User: The target is the C-terminal part of a ModE repressor domain protein from Campylobacterales.

Target sequence: MVVKVKTWIEDDSEHLIFGGGKTQVLELIDETGSISEASKKVGMNYKKAWTHIKILQEYIEDDLVVVNKGRESGGTTLTPKAKELILKYKQLEAEVKAYSTKRFQEIFIADGNVIHCTKDKQDV

Starting antibody Fv, numbered sequentially along each chain: VH: QVQLVQSGAEVKKPGASVKVSCKAFGYTSTRYRIHWVRQAPGQGLEWVGWIRMNSGKTNYAQKFQGRVTMTRDTSISTAYMELSRLRSDDTAVYYCARQDAENLYLLIWGQGTMVTVSS VL: DIQMTQSPSSVSASVGDRVTIACRASESIEFSVNWYQQRPGKAPQLLIYAADDLQSGVPSRFSGSGSGTDFTLTINSLQPEDFATYYCQQTFEDPWTFGGGTKLEIK

Backbone model:
């Protein structure tokens, strides 16, 4: 059995700031040099991917990408701030997953075997 | 419901200054910008600048640099725009409009403040 | 600054007509265009954002299209309340410049 965890960050009004999806888009931009290619790899519409990056830039009040308009090649590169965000999010995600995996073993496996599933939220 | 209410009409002489207020009502964080947009009689919309309510950071159109000052008081959810050394071509309706951090548009607008500059 | 060139500056049309208004950016702005309607004596009202996304509560006869530098606002089956002035606005970078406006008049 494997525990899975999703982690995302919201503002005080419960609006999504970023999480695994936006981090993955940024990583793919770094790898491909292209928002278009990154969006294809995650199955996201190009306009949606672009809009999400722009909105994330508003939340952090800094740039995340630089669109290079050159004679030889256009392309998109990450800013140092974007690389920093990726690293910090990946660190948070890894630590939460490690802790959750450890606690799952301690709570469900070592201490009482696998829980037999029932409707735990029945009114009785 | 979010609503922006602006201060009343002003009549000023050339060389004077004007300060327009814009008060936000409703559920709000300080995580938004107030944009200022003006419209001279019979003319189009002209972007003046914005202020971030949380930090007080501003950005002004180059045309207004040195004459406009935007401030805010977060304790009363109010933004201000002050325009100095007024000229007759500053006669316009001045609007405030709100940009929430998750949006790239201006949905909530104040009712506008008419500023008339005449001798 | 990014210039937004809007055309035509005015258009005369009848109720029920289909009207198209164009906006051109001086450089590529991807999808970063909003469209506003302004009735006389009133503040502008958002119709379309991100080039083609319809704002909640806006009638479906309004639509937007385009990307890069060329954008259009289309009004299908013009209604009496649609006689107003329309502005495009870019949000790609500061300053968030507006087009010159298109006045829609009854024929």
């Amino acid at each position: 059995m494997v525990v899975k965890v999703k982690t995302w960050i919201e503002d005080d009004s419960e609006h999504l700031i970023f999480g695994g999806g936006k981090t993955q888009v940024l990583e793919l931009i770094d790898e491909t040099g292209s928002i278009s290619e990154a969006s294809k790899k995650v199955g996201m519409n190009y306009k949606k991917a672009w809009t999400h990056i722009k909105i994330l830039q508003e939340y952090i009040e800094d740039d995340l990408v630089v669109v290079n308009k050159g004679r030889e090649s256009g392309g998109t590169t990450l800013t140092p701030k974007a690389k920093e965000l990726i690293l910090k999010y990946k660190q948070l995600e890894a630590e939460v997953k490690a802790y959750s995996t450890k606690r799952f073993q301690e709570i469900f496996i070592a201490d009482g075997n696998v829980i037999h599933c029932t409707k735990d939220k029945q009114d009785v | 419901q979010v609503q922006l209410v602006q201060s009343g009409a002003e009549v000023k002489k050339p060389g004077a200054s004007v300060k327009v207020s814009c008060k936000a009502f409703g559920y709000t964080s300080t995580r938004y910008r107030i944009h200022w947009v003006r419209q001279a009689p019979g003319q189009g919309l002209e972007w003046v600048g914005w202020i971030r309510m949380n930090s007080g950071k501003t950005n002004y159109a180059q045309k207004f640099q040195g004459r406009v000052t935007m401030t805010r008081d977060t304790s009363i959810s109010t933004a201000y725009m002050e325009l100095s050394r007024l000229r007759s071509d500053d006669t316009a309706v001045y609007y405030c409009a709100r940009q929430d951090a998750e949006n790239l548009y201006l949905l909530i607008w104040g009712q506008g403040t008419m500023v008339t500059v005449s001798s | 600054d990014i210039q937004m060139t809007q055309s035509p500056s005015s258009v005369s049309a009848s109720v029920g007509d289909r009207v198209t208004i164009a906006c051109r950016a001086s450089e590529s702005i991807e999808f970063s265009v909003n469209w506003y309607q302004q009735r006389p004596g009133k503040a502008p009202q958002l119709l379309i954002y991100a080039a083609d996304d319809l704002q909640s509560g806006v009638p479906s006869r309004f639509s937007g299209s385009g990307s890069g530098t060329d954008f259009t606002l289309t009004i299908n089956s013009l209604q009496p309340e649609d006689f107003a002035t329309y502005y495009c606005q870019q949000t790609f970078e500061d300053p968030w410049t507006f087009g010159g406006g298109t006045k829609l008049e009854i024929k």

Advisor: All structures and outcomes discussed here are computed predictions, unverified by measurement.

User: The first trial changes heavy-chain Arg33 to His and Leu104 to Asn. Arg33 forms a salt bridge with target Glu58, and Leu104 rests against target Lys54, Ile55 and Glu58. Is the binder predicted to attach better?

Advisor: No, it is predicted to attach less well. No reliable pose emerges, but losing a charge pair and a hydrophobic contact could explain the drop.

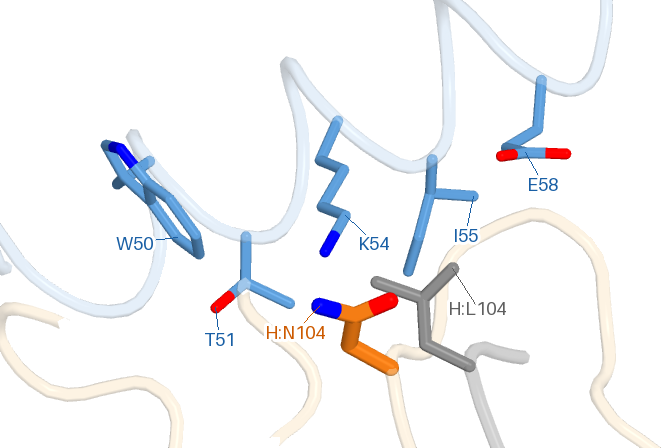
Heavy-chain Leu104 (gray) to Asn (orange), with target Lys54, Ile55 and Glu58 in blue. These views use one predicted model apiece and draw its polar contacts as dashes; the text follows the consensus of the predictions, so the two can differ.

User: With heavy-chain Arg33 to Gln and light-chain Asp52 to Ser, would modelled binding strengthen? The originals pair with target Glu58 and Lys47, respectively.

Advisor: No, modelled binding would weaken. The new contacts are uncertain, though neither neutral replacement can form a salt bridge.

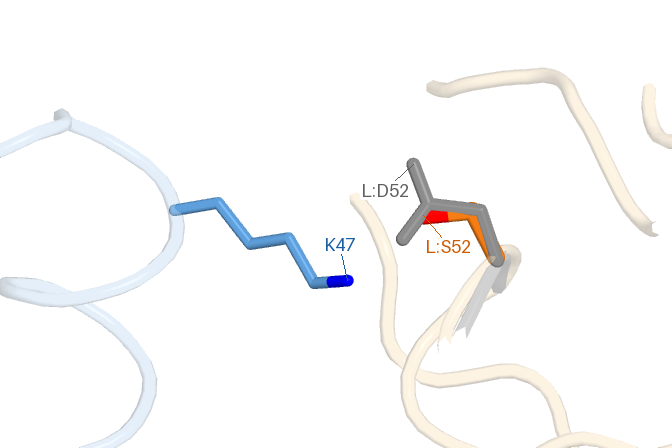
Light-chain Asp52 to Ser, overlaid on the baseline pose near target Lys47.

User: Would replacing the same pair differently, heavy-chain Arg33 to Gly and light-chain Asp52 to Glu, leave predicted binding unaffected?

Advisor: No, predicted binding would drop, with no dependable pose. Glu keeps its predecessor's charge, so suspicion falls on losing Arg33, though that change is not isolated.

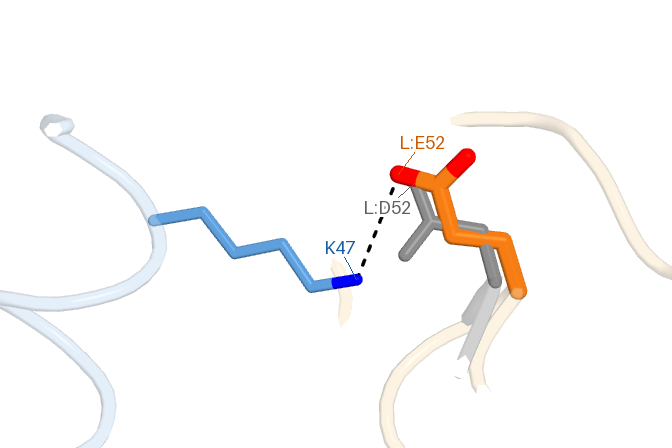
Light-chain Asp52 to Glu, near target Lys47.

User: Take heavy-chain Ser55 to Phe and Leu104 to Phe, with light-chain Asp52 to Lys. Ser55 grazes target Glu61, Leu104 lies against the target helix, and Asp52 pairs with target Lys47. Does this variant retain less predicted affinity than the baseline?

Advisor: Yes, it is predicted to retain less. Its placement is unclear, but the new lysine may repel target Lys47, and the rings may crowd the interface.

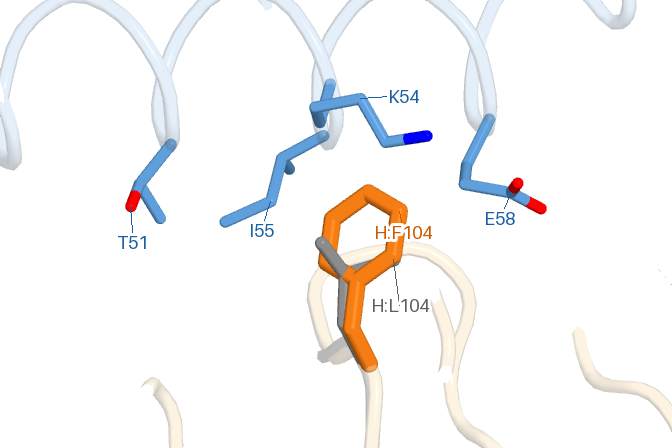
Heavy-chain Leu104 to Phe, overlaid on the baseline pose near target Lys54, Ile55 and Glu58.

User: Does modelled attachment improve after heavy-chain Leu104 to Pro, with light-chain Glu30 to Gly and Asp53 to Thr? Besides Leu104's helix contacts, Glu30 hydrogen-bonds to target Tyr46 and touches Trp50, while Asp53 pairs with target Lys47.

Advisor: No, modelled attachment worsens. Without a trustworthy pose, the cause could lie with any of the three substitutions.

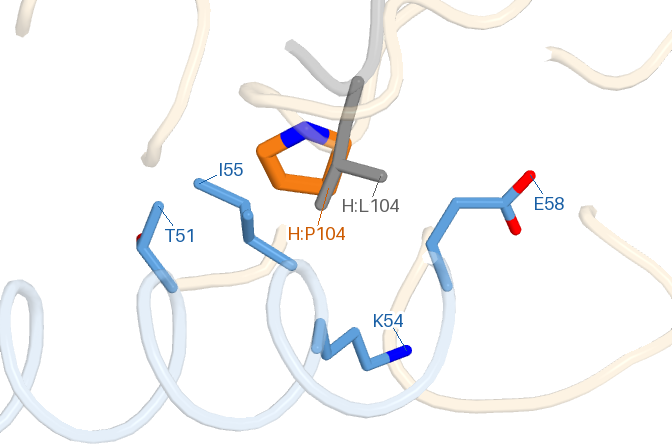
Heavy-chain Leu104 to Pro, near target Lys54, Ile55 and Glu58.

User: Would heavy-chain Arg52 to Leu and light-chain Phe92 to Met strengthen predicted binding? Arg52 salt-bridges target Glu61; Phe92 leans on target Trp50 and bonds through its backbone to target Lys54.

Advisor: No, it is expected to weaken. The pose is unresolved, but giving up a charge pair and aromatic packing is plausibly costly.

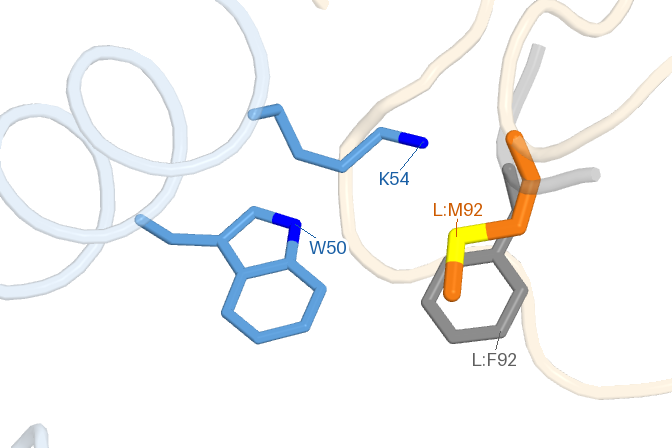
Light-chain Phe92 to Met, near target Trp50 and Lys54.

User: Is computed binding unaffected by light-chain Glu27 to Tyr, Glu30 to Val and Asp52 to Tyr? These acids engage target Lys69, Tyr46 and Lys47, respectively.

Advisor: No, computed binding drops, so the starting design remains the baseline. No clear pose emerges; the target's lysines probably favor acidic partners.

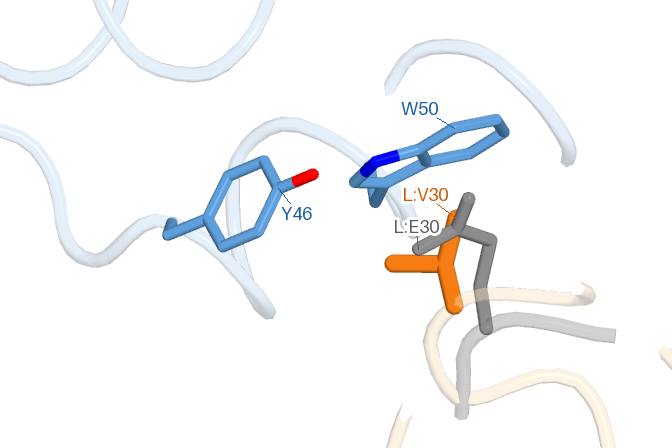
Light-chain Glu30 to Val, near target Tyr46 and Trp50.

User: Does heavy-chain Glu102 to Tyr lower predicted affinity? The glutamate hydrogen-bonds to target His15, touches Tyr59 and sits near Asp11.

Advisor: No, predicted affinity is far higher, and this becomes the baseline. Tyr102 nestles against target Asp11, His15 and Tyr59, hydrogen-bonding to Asp11. Replacing a repelling negative charge with a neutral ring likely explains the gain. Heavy-chain Arg31 also gains a salt bridge to target Glu61 and a hydrogen bond to target Tyr59's backbone.

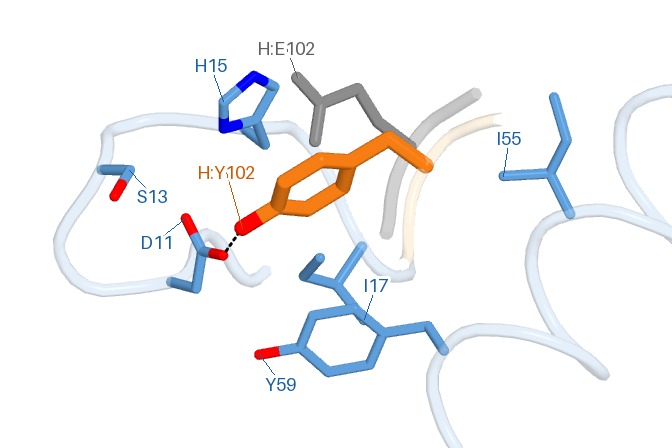
Heavy-chain Glu102 to Tyr, near target Asp11, His15 and Tyr59.

User: Is attachment predicted to improve when heavy-chain Tyr102 to Asp replaces that ring?

Advisor: No, it is predicted to be far worse. Although the pose is uncertain, this fits renewed repulsion from target Asp11, along with lost ring packing.

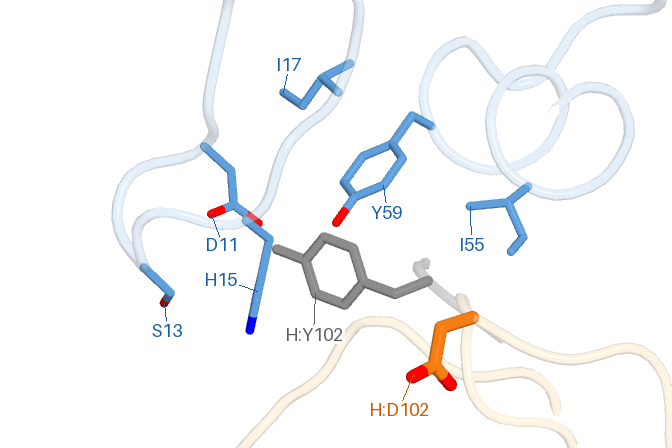
Heavy-chain Tyr102 to Asp, near target Asp11, His15 and Tyr59.

User: Would modelled binding strengthen with heavy-chain Arg31 to Val, plus light-chain Ala50 to Gln and Asp53 to Glu? Arg31 holds target Tyr59 and Glu61; Ala50's backbone and Asp53 hold target Lys47.

Advisor: No, modelled binding would weaken. The Lys47 contacts survive, and Gln50 adds a hydrogen bond to target Thr51. Val31 still touches target Tyr59 but loses arginine's polar bonds, and heavy-chain Tyr102 releases target Asp11. These losses may outweigh the gains.

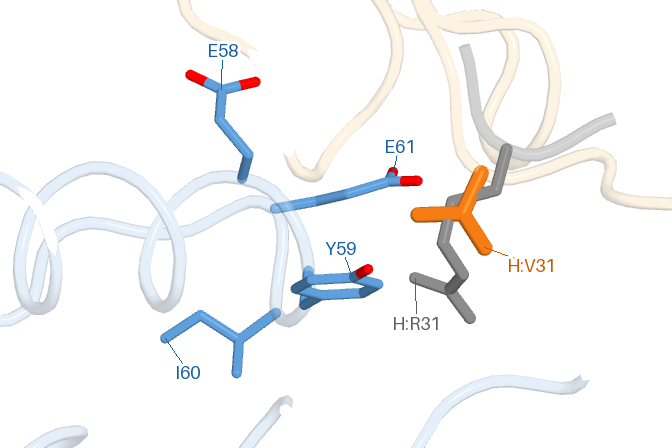
Heavy-chain Arg31 to Val, near target Tyr59 and Glu61.

User: Would heavy-chain Arg31 to Trp, with light-chain Thr91 to Ile and Trp96 to Tyr, leave predicted binding unchanged? Of these, only Arg31 steadily contacts the target.

Advisor: No, predicted binding would rise, and all three join the baseline. Trp31 also loses the polar bonds, but its broad ring may cover target Tyr59 better than valine does. Heavy-chain Arg52 gains a hydrogen bond to target Glu58's backbone, while heavy-chain Tyr102 again releases target Asp11, suggesting that bond is dispensable. Neither light-chain replacement makes steady contact, though either could help indirectly.

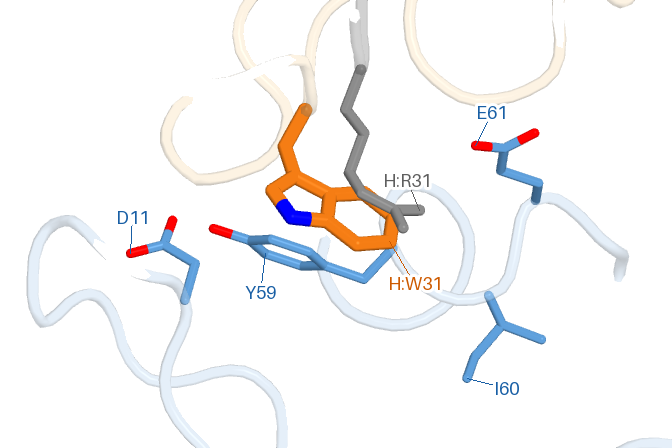
Heavy-chain Arg31 to Trp, near target Asp11, Tyr59 and Glu61.

User: Does heavy-chain Leu104 to Pro with light-chain Ser32 to His retain less computed affinity? Leu104 now touches target Lys54 and Ile55, and Ser32 touches target Trp50.

Advisor: No, computed affinity is higher, and both are carried forward. Each keeps those contacts. Heavy-chain Tyr105 shifts from target Trp50 to Thr51 and Lys54, and light-chain Ile91's backbone bonds to target Lys54. Proline may stiffen the loop, or histidine may offer Trp50 more surface. Proline also appears in an earlier losing combination, so context seems to matter.

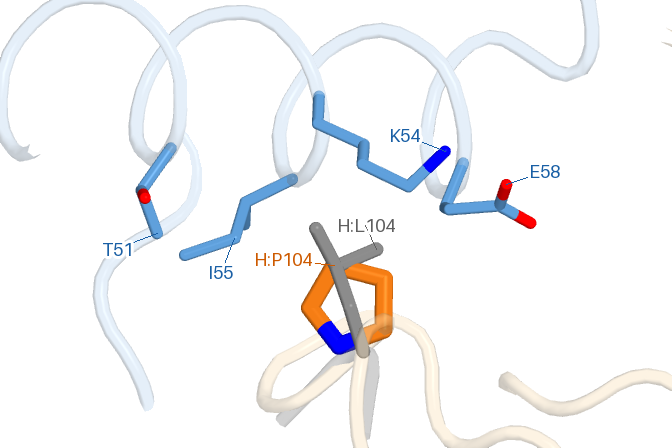
Heavy-chain Leu104 to Pro, near target Thr51, Lys54 and Ile55.

User: Is better attachment expected after heavy-chain Trp31 to Arg and Ala101 to His, with light-chain Ser28 to Asn? Trp31 touches target Tyr59, Ala101 touches target Glu58 and Tyr59, and Ser28 has no lasting contact.

Advisor: No, poorer attachment is expected. Arg31 recovers its polar bonds and His101 keeps alanine's contacts, but heavy-chain Arg52 and Ser55 lose hydrogen bonds to target Glu58 and Glu61. Histidine's bulk or tryptophan's removal may disturb the fit.

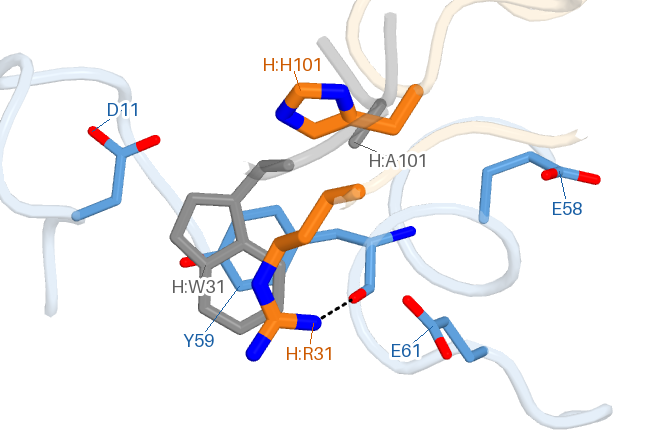
Heavy-chain Ala101 to His and Trp31 to Arg, near target Glu58, Tyr59 and Glu61.

User: Would heavy-chain Arg52 to Asn and Tyr102 to His strengthen predicted binding? Arg52 now salt-bridges target Glu58, bonds to its backbone and touches Glu61; Tyr102 meets target His15 and Tyr59.

Advisor: No, predicted binding would weaken. His102 keeps both contacts, while Asn52 hydrogen-bonds to target Glu61 but leaves Glu58. Losing arginine's reach and charge is a plausible cause, though the smaller ring may contribute.

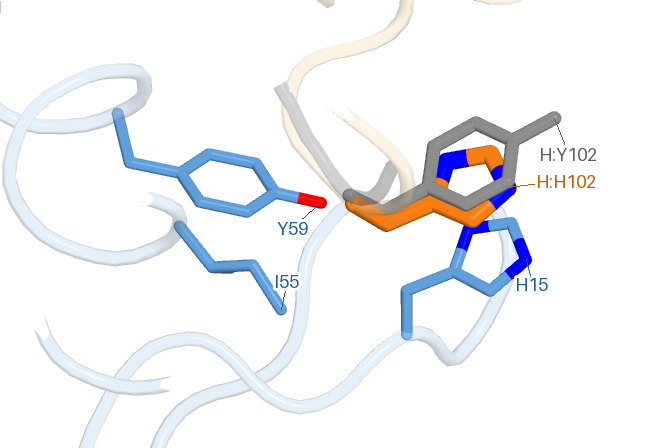
Heavy-chain Tyr102 to His, near target His15, Ile55 and Tyr59.

User: Which design comes out best, and what does this target want?

Advisor: The best carries heavy-chain Trp31, Tyr102 and Pro104 with light-chain His32, Ile91 and Tyr96, and is predicted to bind far better than the start.

Its sequence: VH: QVQLVQSGAEVKKPGASVKVSCKAFGYTSTWYRIHWVRQAPGQGLEWVGWIRMNSGKTNYAQKFQGRVTMTRDTSISTAYMELSRLRSDDTAVYYCARQDAYNPYLLIWGQGTMVTVSS VL: DIQMTQSPSSVSASVGDRVTIACRASESIEFHVNWYQQRPGKAPQLLIYAADDLQSGVPSRFSGSGSGTDFTLTINSLQPEDFATYYCQQIFEDPYTFGGGTKLEIK

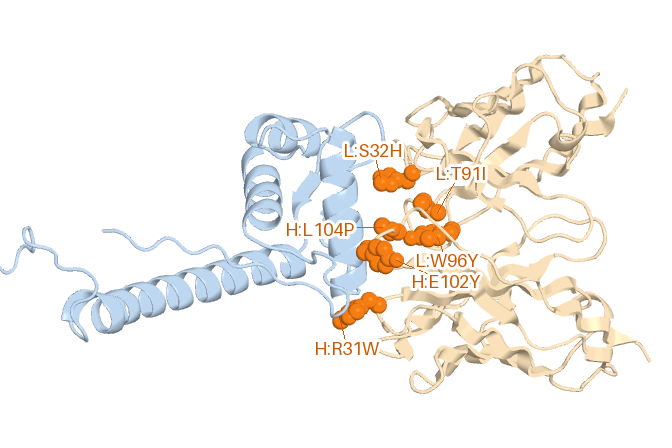
The final complex, with the target pale blue, the binder pale orange and substituted side chains as orange spheres.

Most clearly, the predictions favor a neutral aromatic at heavy-chain 102, against target His15 and Tyr59, and disfavor acids there, near target Asp11.

The other preferences rest on combined substitutions. In the heavy chain, the predictions favor arginines at 33 and 52 for target Glu58, tryptophan at 31 and a small residue at 101 beside target Tyr59, and proline at 104 when paired with light-chain His32. In the light chain, they favor rings at 32 and 92 around target Trp50, a hydrogen-bonding glutamate at 30 for target Tyr46, and acids at 52 and 53 for target Lys47 and at 27 for target Lys69. They argue against neutralizing or reversing these charge pairs.